# Side-chain swaps in a minibinder against a Thermoprotei flavodoxin-like protein

A tryptophan in a loop, flanked by leucines, marked the binding site on the target, a flavodoxin-like domain-containing protein from Thermoprotei. The 65-residue binder met it with two helices and an N-terminal loop. All structures and effects were derived from computational predictions, and none was measured.

Target sequence: MGRVRKIVLVTEQGHPLHNHFNKIANRLSKELNVELELKYGDYVFVTQYGDTDDLGLTWLPQMFAELEDGSVVKVLTQPNLTDMGYLDEEKDYKAALEALKPYIQ

Starting binder sequence: RAADRDRFNYRAFRRAQERSFRATAELRREALEESGVEDPEEVERELQELVDEAEERLARRFRPR

Modelled complex:
Amino acid sequence: MGRVRKIVLVTEQGHPLHNHFNKIANRLSKELNVELELKYGDYVFVTQYGDTDDLGLTWLPQMFAELEDGSVVKVLTQPNLTDMGYLDEEKDYKAALEALKPYIQ
Amino acid sequence: RAADRDRFNYRAFRRAQERSFRATAELRREALEESGVEDPEEVERELQELVDEAEERLARRFRPR
């Protein structure tokens, strides 16, 4: 395993969650001082590396980190909502940082 | 200020995720046909059932209270 080399966000610009994931990905890129790569409509990538249901079907957006050894790990694959039903940017940012903790030095 | 914040749009979310499930099921269907599956009509039916189930599970997970 290696350290985080870049954040990879696989998304679609018209997706209702795109802005939410993009804000979090940009925050991670800035905080960790790593590159951010956006991939649009790349279902092959998310099928290979992302979360799927029990049946192997997947969704967008999903966020990953590419490590220095070339491996890819999941960072944020589903949003959280506040008790009021809004997208919870802070909770999702924290969840993404928790997923990245093993790879940050 | 509540009017300025994005409320989660469950319907738009569900439609977008259903499109994603159908797109990835189509990739799987194409791969199976390239491998020489014996009964492509049965494969299509099975994949549609899987998509319907995945969409229902996703809807339950994010359904507004």

Every swap was in the binder. Each mutant was made from, and compared with, the working design, meaning the best design up to that point.

## The two helices and the target's tryptophan loop

Predicted binding of the L50->I, R57->Q, F62->Y mutant was weaker than that of the starting design. In helix 2, L50 had rested against target L55, R57 had formed a salt bridge with target D54, and F62 had touched target P79. Glutamine cannot supply that charge pair, but the mutant could not be placed reliably, so the cause remained uncertain.

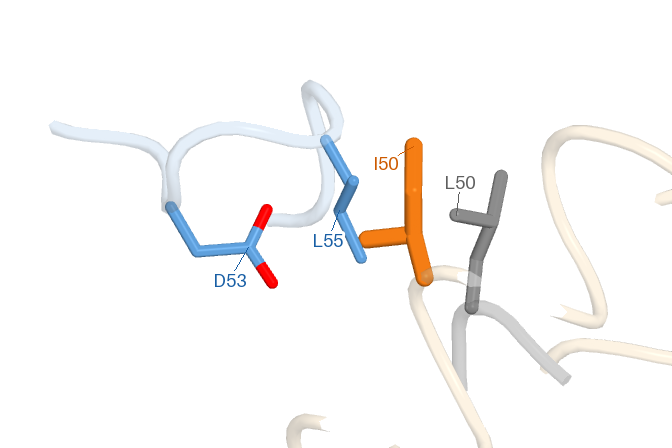
L50->I overlaid on the earlier pose near target D53 and L55, with the old side chain gray, the new one orange and target residues blue. Here and below, any dashes link polar atoms that lie close in one sampled model; the text counts only contacts that most of the models share.

F21->Q, L27->W and A54->F together made the binder less sticky toward the target in the model. In helix 1, F21 had covered target L57, T58 and W59, and L27 had met target Y43; A54 in helix 2 had grazed target D53 and L57. No dependable pose emerged. Losing an aromatic face and adding bulk elsewhere were both plausible causes.

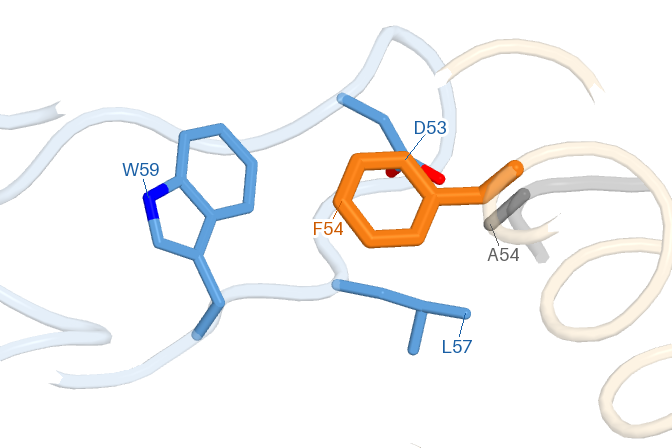
A54->F overlaid on the earlier pose, with target D53, L57 and W59.

The computed effect of Q17->T, A23->L and F62->L was a reduction in binding. Q17 had hydrogen-bonded to target H15, which the shorter threonine might not reach. A23 had lain against target Y43, and F62 against target P79. The mutant's placement was too uncertain to show what replaced these contacts.

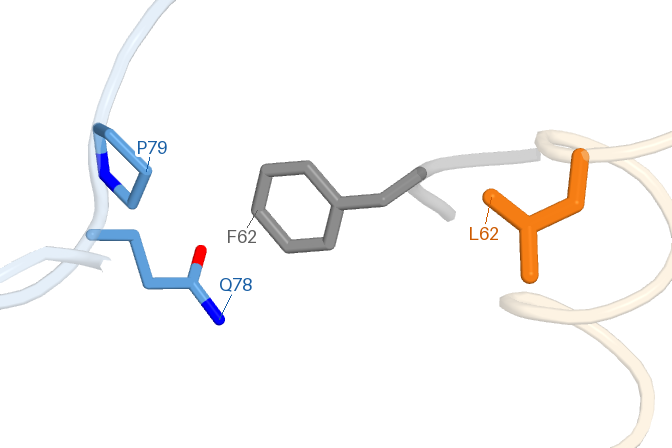
F62->L overlaid on the earlier pose, with target Q78 and P79.

Introduced together in helix 2, E53->I, A54->S and L58->M greatly improved predicted binding. Isoleucine kept the contact with target L55, offering a nonpolar partner in place of an acid. Serine added a hydrogen bond to target D53. Methionine reached target W59, whereas leucine had only brushed target Q78. Elsewhere, binder R61 lost its packing against target Q78, and binder R5 came near the like-charged target K23. A closer chemical match to the loop probably outweighed these costs, although no swap could be credited alone. This mutant became the working design.

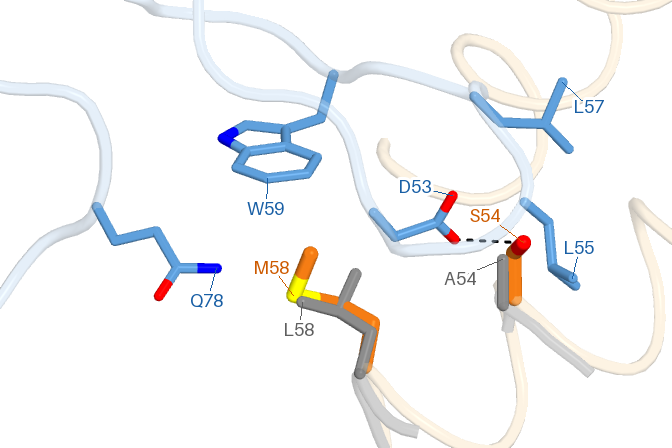
A54->S and L58->M, with target D53, L55, L57, W59 and Q78.

## Helix 1 and its flanking contacts

The F13->L, R19->K, F21->L mutant was expected to bind far less avidly than the working design. L13 kept target L17 and added target P16, and K19 preserved the salt bridge to target E12. L21, however, held only target L57, giving up T58 and W59, which suggested that leucine was too small for this surface. Binder D6 also lost its salt bridge to target K23 and its backbone hydrogen bond to target L87.

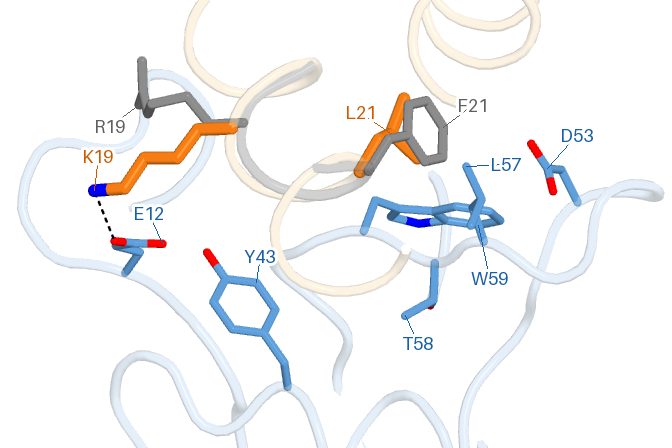
F21->L and R19->K, with target E12, Y43, D53, L57, T58 and W59.

For R5->K, F21->W and L50->I, modelled binding strength fell far below that of the working design. Lysine retained the positive charge that had sat near target K23, and isoleucine altered the branching beside target L55. Tryptophan may have been too large for the space F21 filled beside target W59, but no trustworthy pose was available to check this.

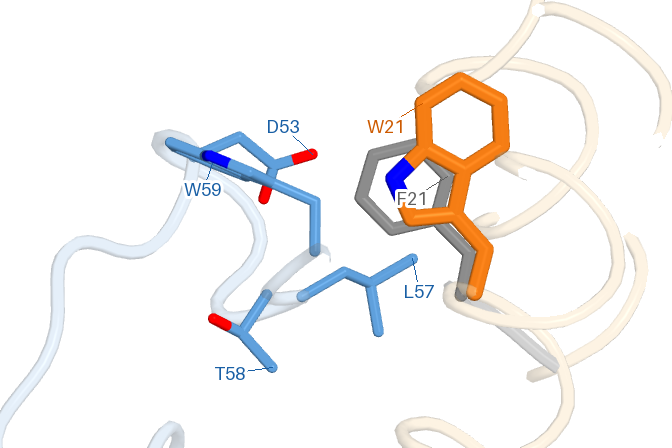
F21->W, with target D53, L57, T58 and W59.

F8->M, F13->V and T24->W left the binder much less sticky in the prediction, and without a settled position. Both phenylalanines had contacted target L17, with F8 also reaching target L81 from the N-terminal loop. T24 had fitted against target Y43 and T58 and hydrogen-bonded to the latter's backbone, a role that a bulky indole seemed unlikely to fill.

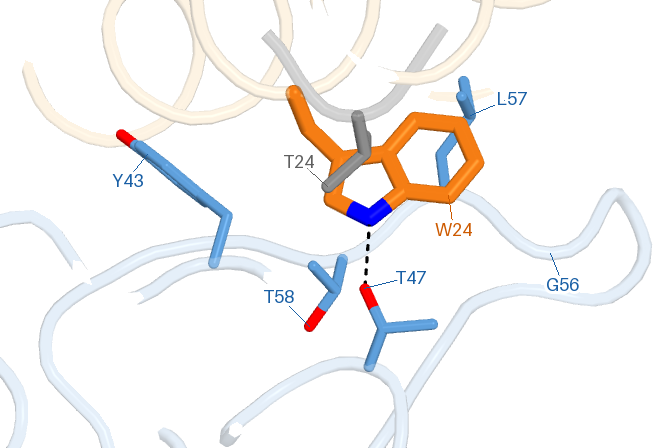
T24->W, with target Y43, T47, G56, L57 and T58.

The predicted effect of A12->E, A16->G and L27->M was a loss of binding. The new glutamate still touched target P16, and methionine kept leucine's contacts with target Y43 and V44. Glycine, lacking alanine's methyl group, only skimmed target H15 and P16, and may also have loosened the helix. Binder R28 lost its hydrogen bond to the backbone of target G56.

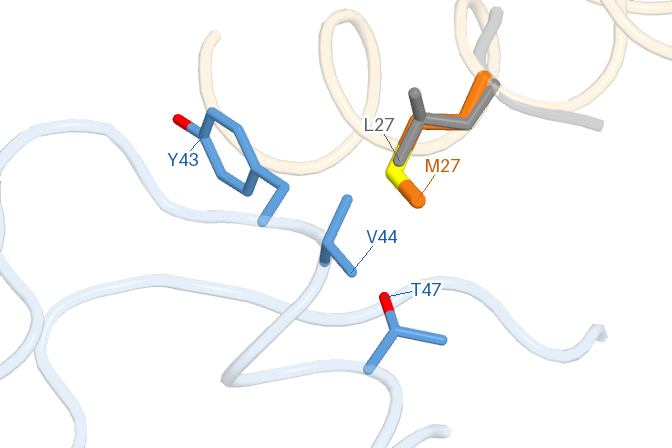
L27->M, with target Y43, V44 and T47.

Combining R7->M, A16->V and R57->Y severely impaired computed binding. R7 had lain along target Y86, while R57 made only glancing contact with target D54 and L55 in this working design. Branched valine may have crowded target H15 and P16, where alanine had fitted, though the pose was too doubtful to tell.

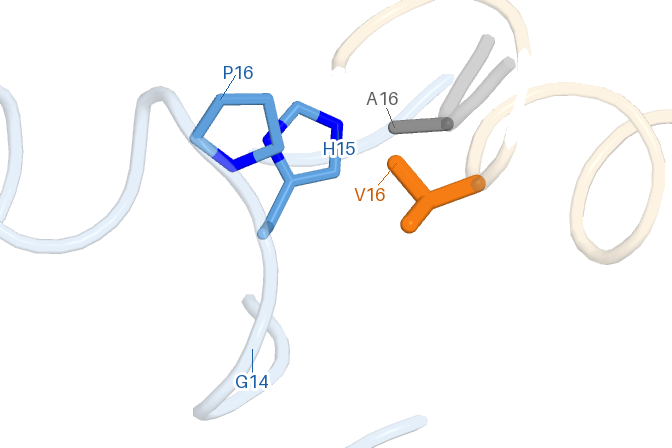
A16->V, with target G14, H15 and P16.

The F21->W, T24->M, R61->T mutant was predicted to bind much less avidly. It enlarged two neighbors facing target T58, removed the hydroxyl of T24, and shortened the helix 2 side chain that had hydrogen-bonded to target Q78. Crowding and lost hydrogen bonds were possible explanations, but no reliable complex was obtained.

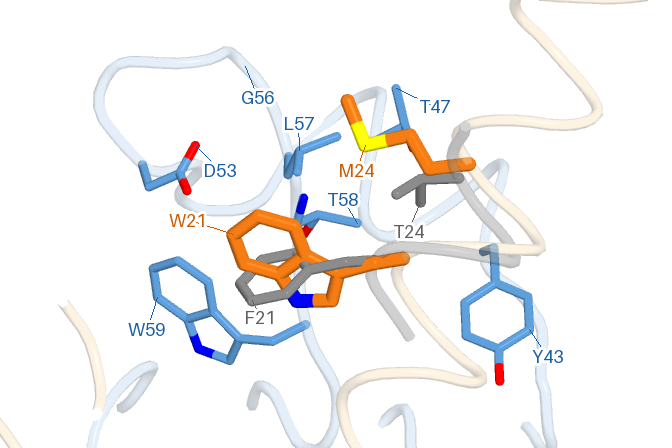
T24->M and F21->W, with target Y43, T47, D53, G56, L57, T58 and W59.

With A16->Q, F21->L and A23->F, predicted binding was far weaker than for the working design. Q16 still met target H15 and P16, and F23 still met target Y43, so neither larger residue found a new partner. L21 again kept target L57 but lost T58 and W59. This recurrence suggested that phenylalanine's broad ring mattered, although it was never swapped alone.

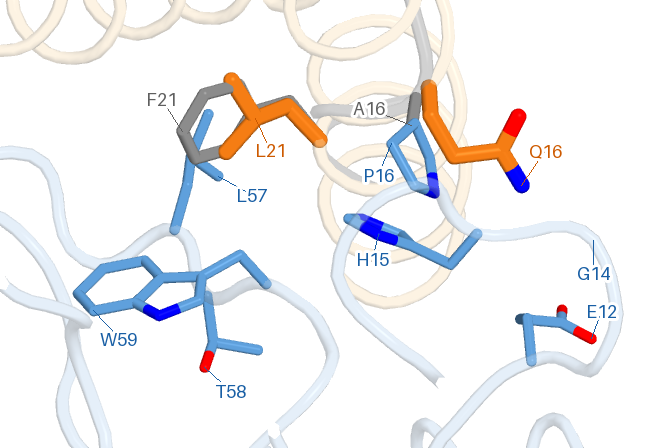
F21->L and A16->Q, with target E12, G14, H15, P16, L57, T58 and W59.

## The rim of the site and the histidine–tyrosine surface

D6->R, R28->Y and F62->Q made the modelled binder far less sticky. Reversing the charge at position 6 removed the salt bridge to target K23, and the backbone bond to target L87 went too. Y28 kept the backbone hydrogen bond to target G56, lost that to L55, and leaned on G56 and L57. Q62 scarcely reached target L81, whereas phenylalanine had covered both it and P79. Binder L27 and R61 also lost contacts with target Y43 and Q78, respectively. New contacts with target H15 and L57 evidently did not compensate.

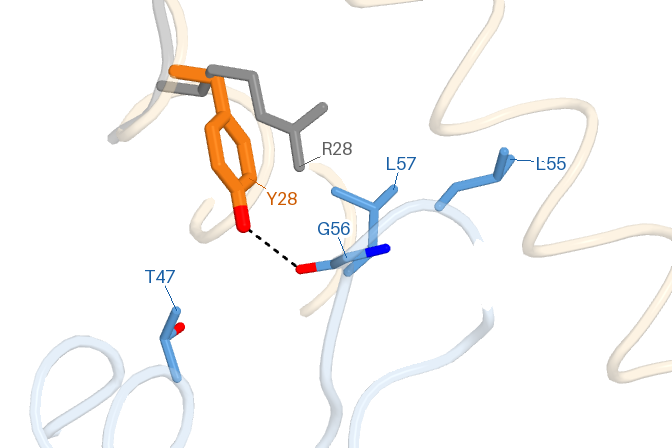
R28->Y, with target T47, L55, G56 and L57.

The computed effect of R7->K, A16->V and F62->A was a large reduction in binding, with no credible pose. Lysine kept the charge beside target Y86 but lacked arginine's flat guanidinium group. Valine again added bulk by target H15 and P16, and alanine removed the ring that had covered target P79 and L81. Any of these could have contributed.

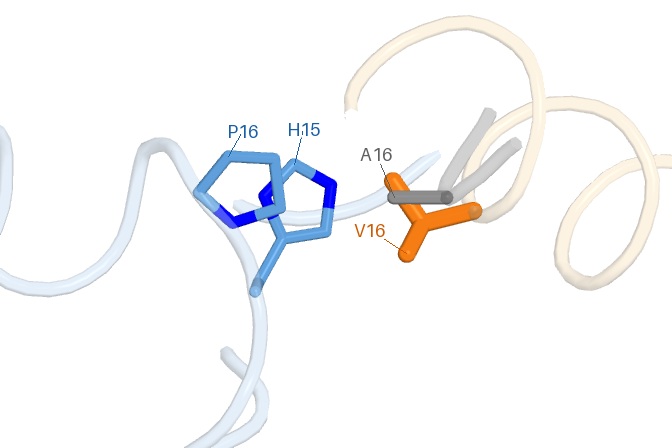
A16->V, with target H15 and P16.

Together, Q17->H, S20->D and A23->K had essentially no effect on predicted binding. H17 gave up the hydrogen bond to target H15 but touched target W59 and bonded to the backbone of target L60. D20 kept serine's contacts with target Y43 and W59 and added hydrogen bonds to target H15 and the L60 backbone. The new lysine still lay against target Y43, while binder F8 lost target L17. The gains may have been offset by that loss or by the cost of burying a charge. The working design was retained.

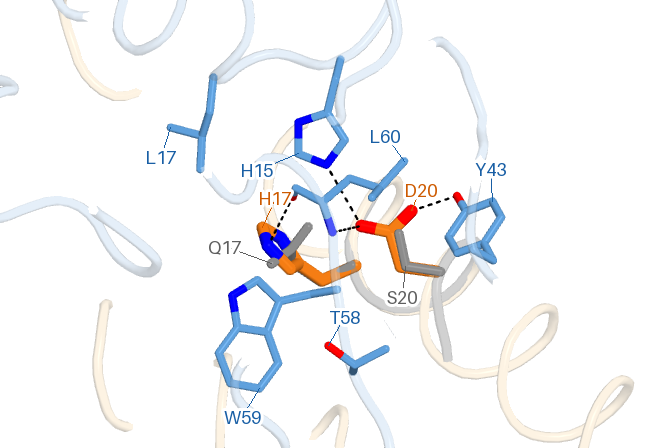
S20->D and Q17->H, with target H15, L17, Y43, T58, W59 and L60.

The F13->L, R61->K, F62->S mutant was expected to bind far more weakly. It removed the rings that had met target L17 at one end of the site and target P79 and L81 at the other, and changed the hydrogen-bond donor to target Q78. Reduced nonpolar coverage was a reasonable explanation, though the mutant's position was unresolved.

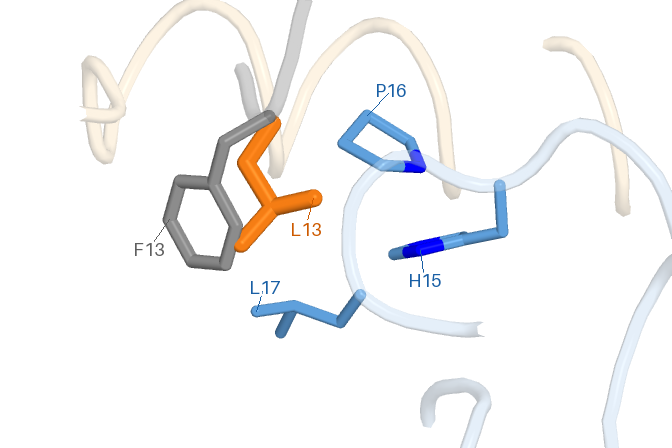
F13->L, with target H15, P16 and L17.

For F13->L, S20->G and S54->L, modelled binding was much weaker than for the working design. Besides shrinking the partner of target L17, the swaps removed two hydroxyls: S20 had hydrogen-bonded to target Y43 while touching W59, and S54 had bonded to target D53. Neither replacement side chain could make such bonds, but no firm pose confirmed the consequences.

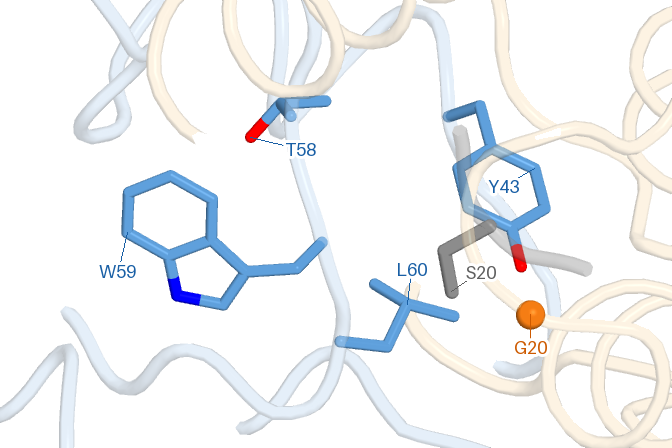
S20->G overlaid on the earlier pose, with target Y43, T58, W59 and L60.

D4->G, L50->A and F62->Y made the binder stickier in the prediction. Position 4, in the N-terminal loop, had no steady target contact before or after, and A50 still touched target L55. Y62 kept the ring against target P79 and L81 and added a hydrogen bond to the P79 backbone. Binder R5 no longer sat near target K23, although binder R28 lost its bond to target G56. The tyrosine bond plausibly helped, but F62->Y had also appeared in the weaker mutant carrying L50->I and R57->Q, so any benefit may have depended on context. All three swaps were kept.

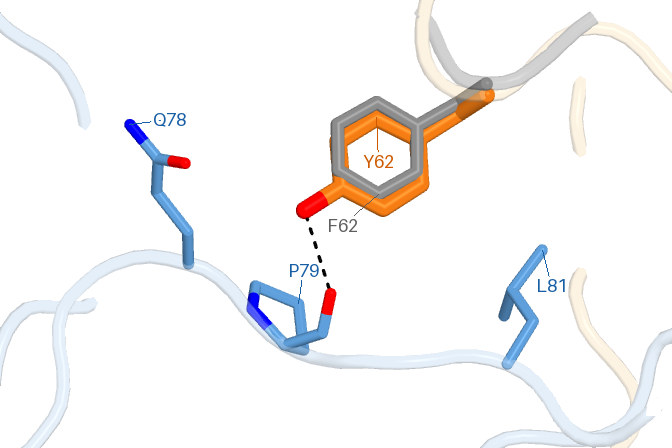
F62->Y, with target Q78, P79 and L81.

## The assembled interface

The best design overall carried D4->G, L50->A, E53->I, A54->S, L58->M and F62->Y. Its interface was modelled with confidence, and its predicted binding was far stronger than that of the starting design.

Final binder sequence: RAAGRDRFNYRAFRRAQERSFRATAELRREALEESGVEDPEEVERELQEAVDISEERMARRYRPR

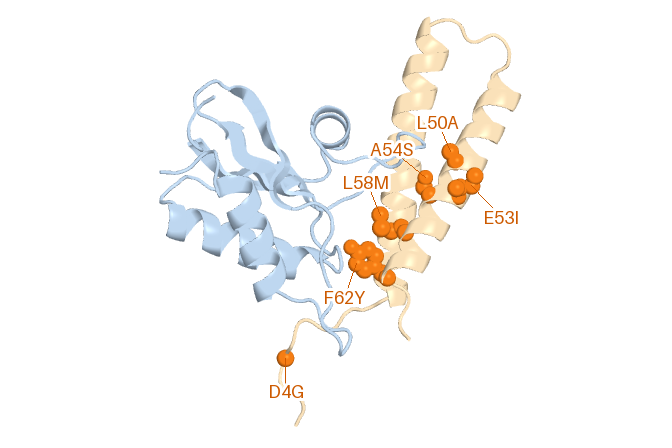
The final complex, with the target pale blue, the binder pale orange and side chains differing from the start as orange spheres.

Because swaps came in groups, preferences at single positions remained inferences. Around the target's tryptophan loop, the predictions favored phenylalanine at binder position 21 across L57, T58 and W59, methionine at 58 against W59, nonpolar residues at 50 and 53 beside L55, and serine at 54 bonding to D53. Along helix 1, they favored alanine at 16 against target H15 and P16, a small hydrogen-bonding residue at 20 by target Y43, and threonine at 24 by target T58. At the edges, they favored phenylalanines at 8 and 13 over target L17, aspartate at 6 opposite target K23, and a ring at 62 over target P79 and L81, with tyrosine offering an extra backbone bond.

The predictions disfavored combinations that replaced F13 or F21, resized A16, enlarged T24, reversed the charge of D6 or removed the ring at position 62.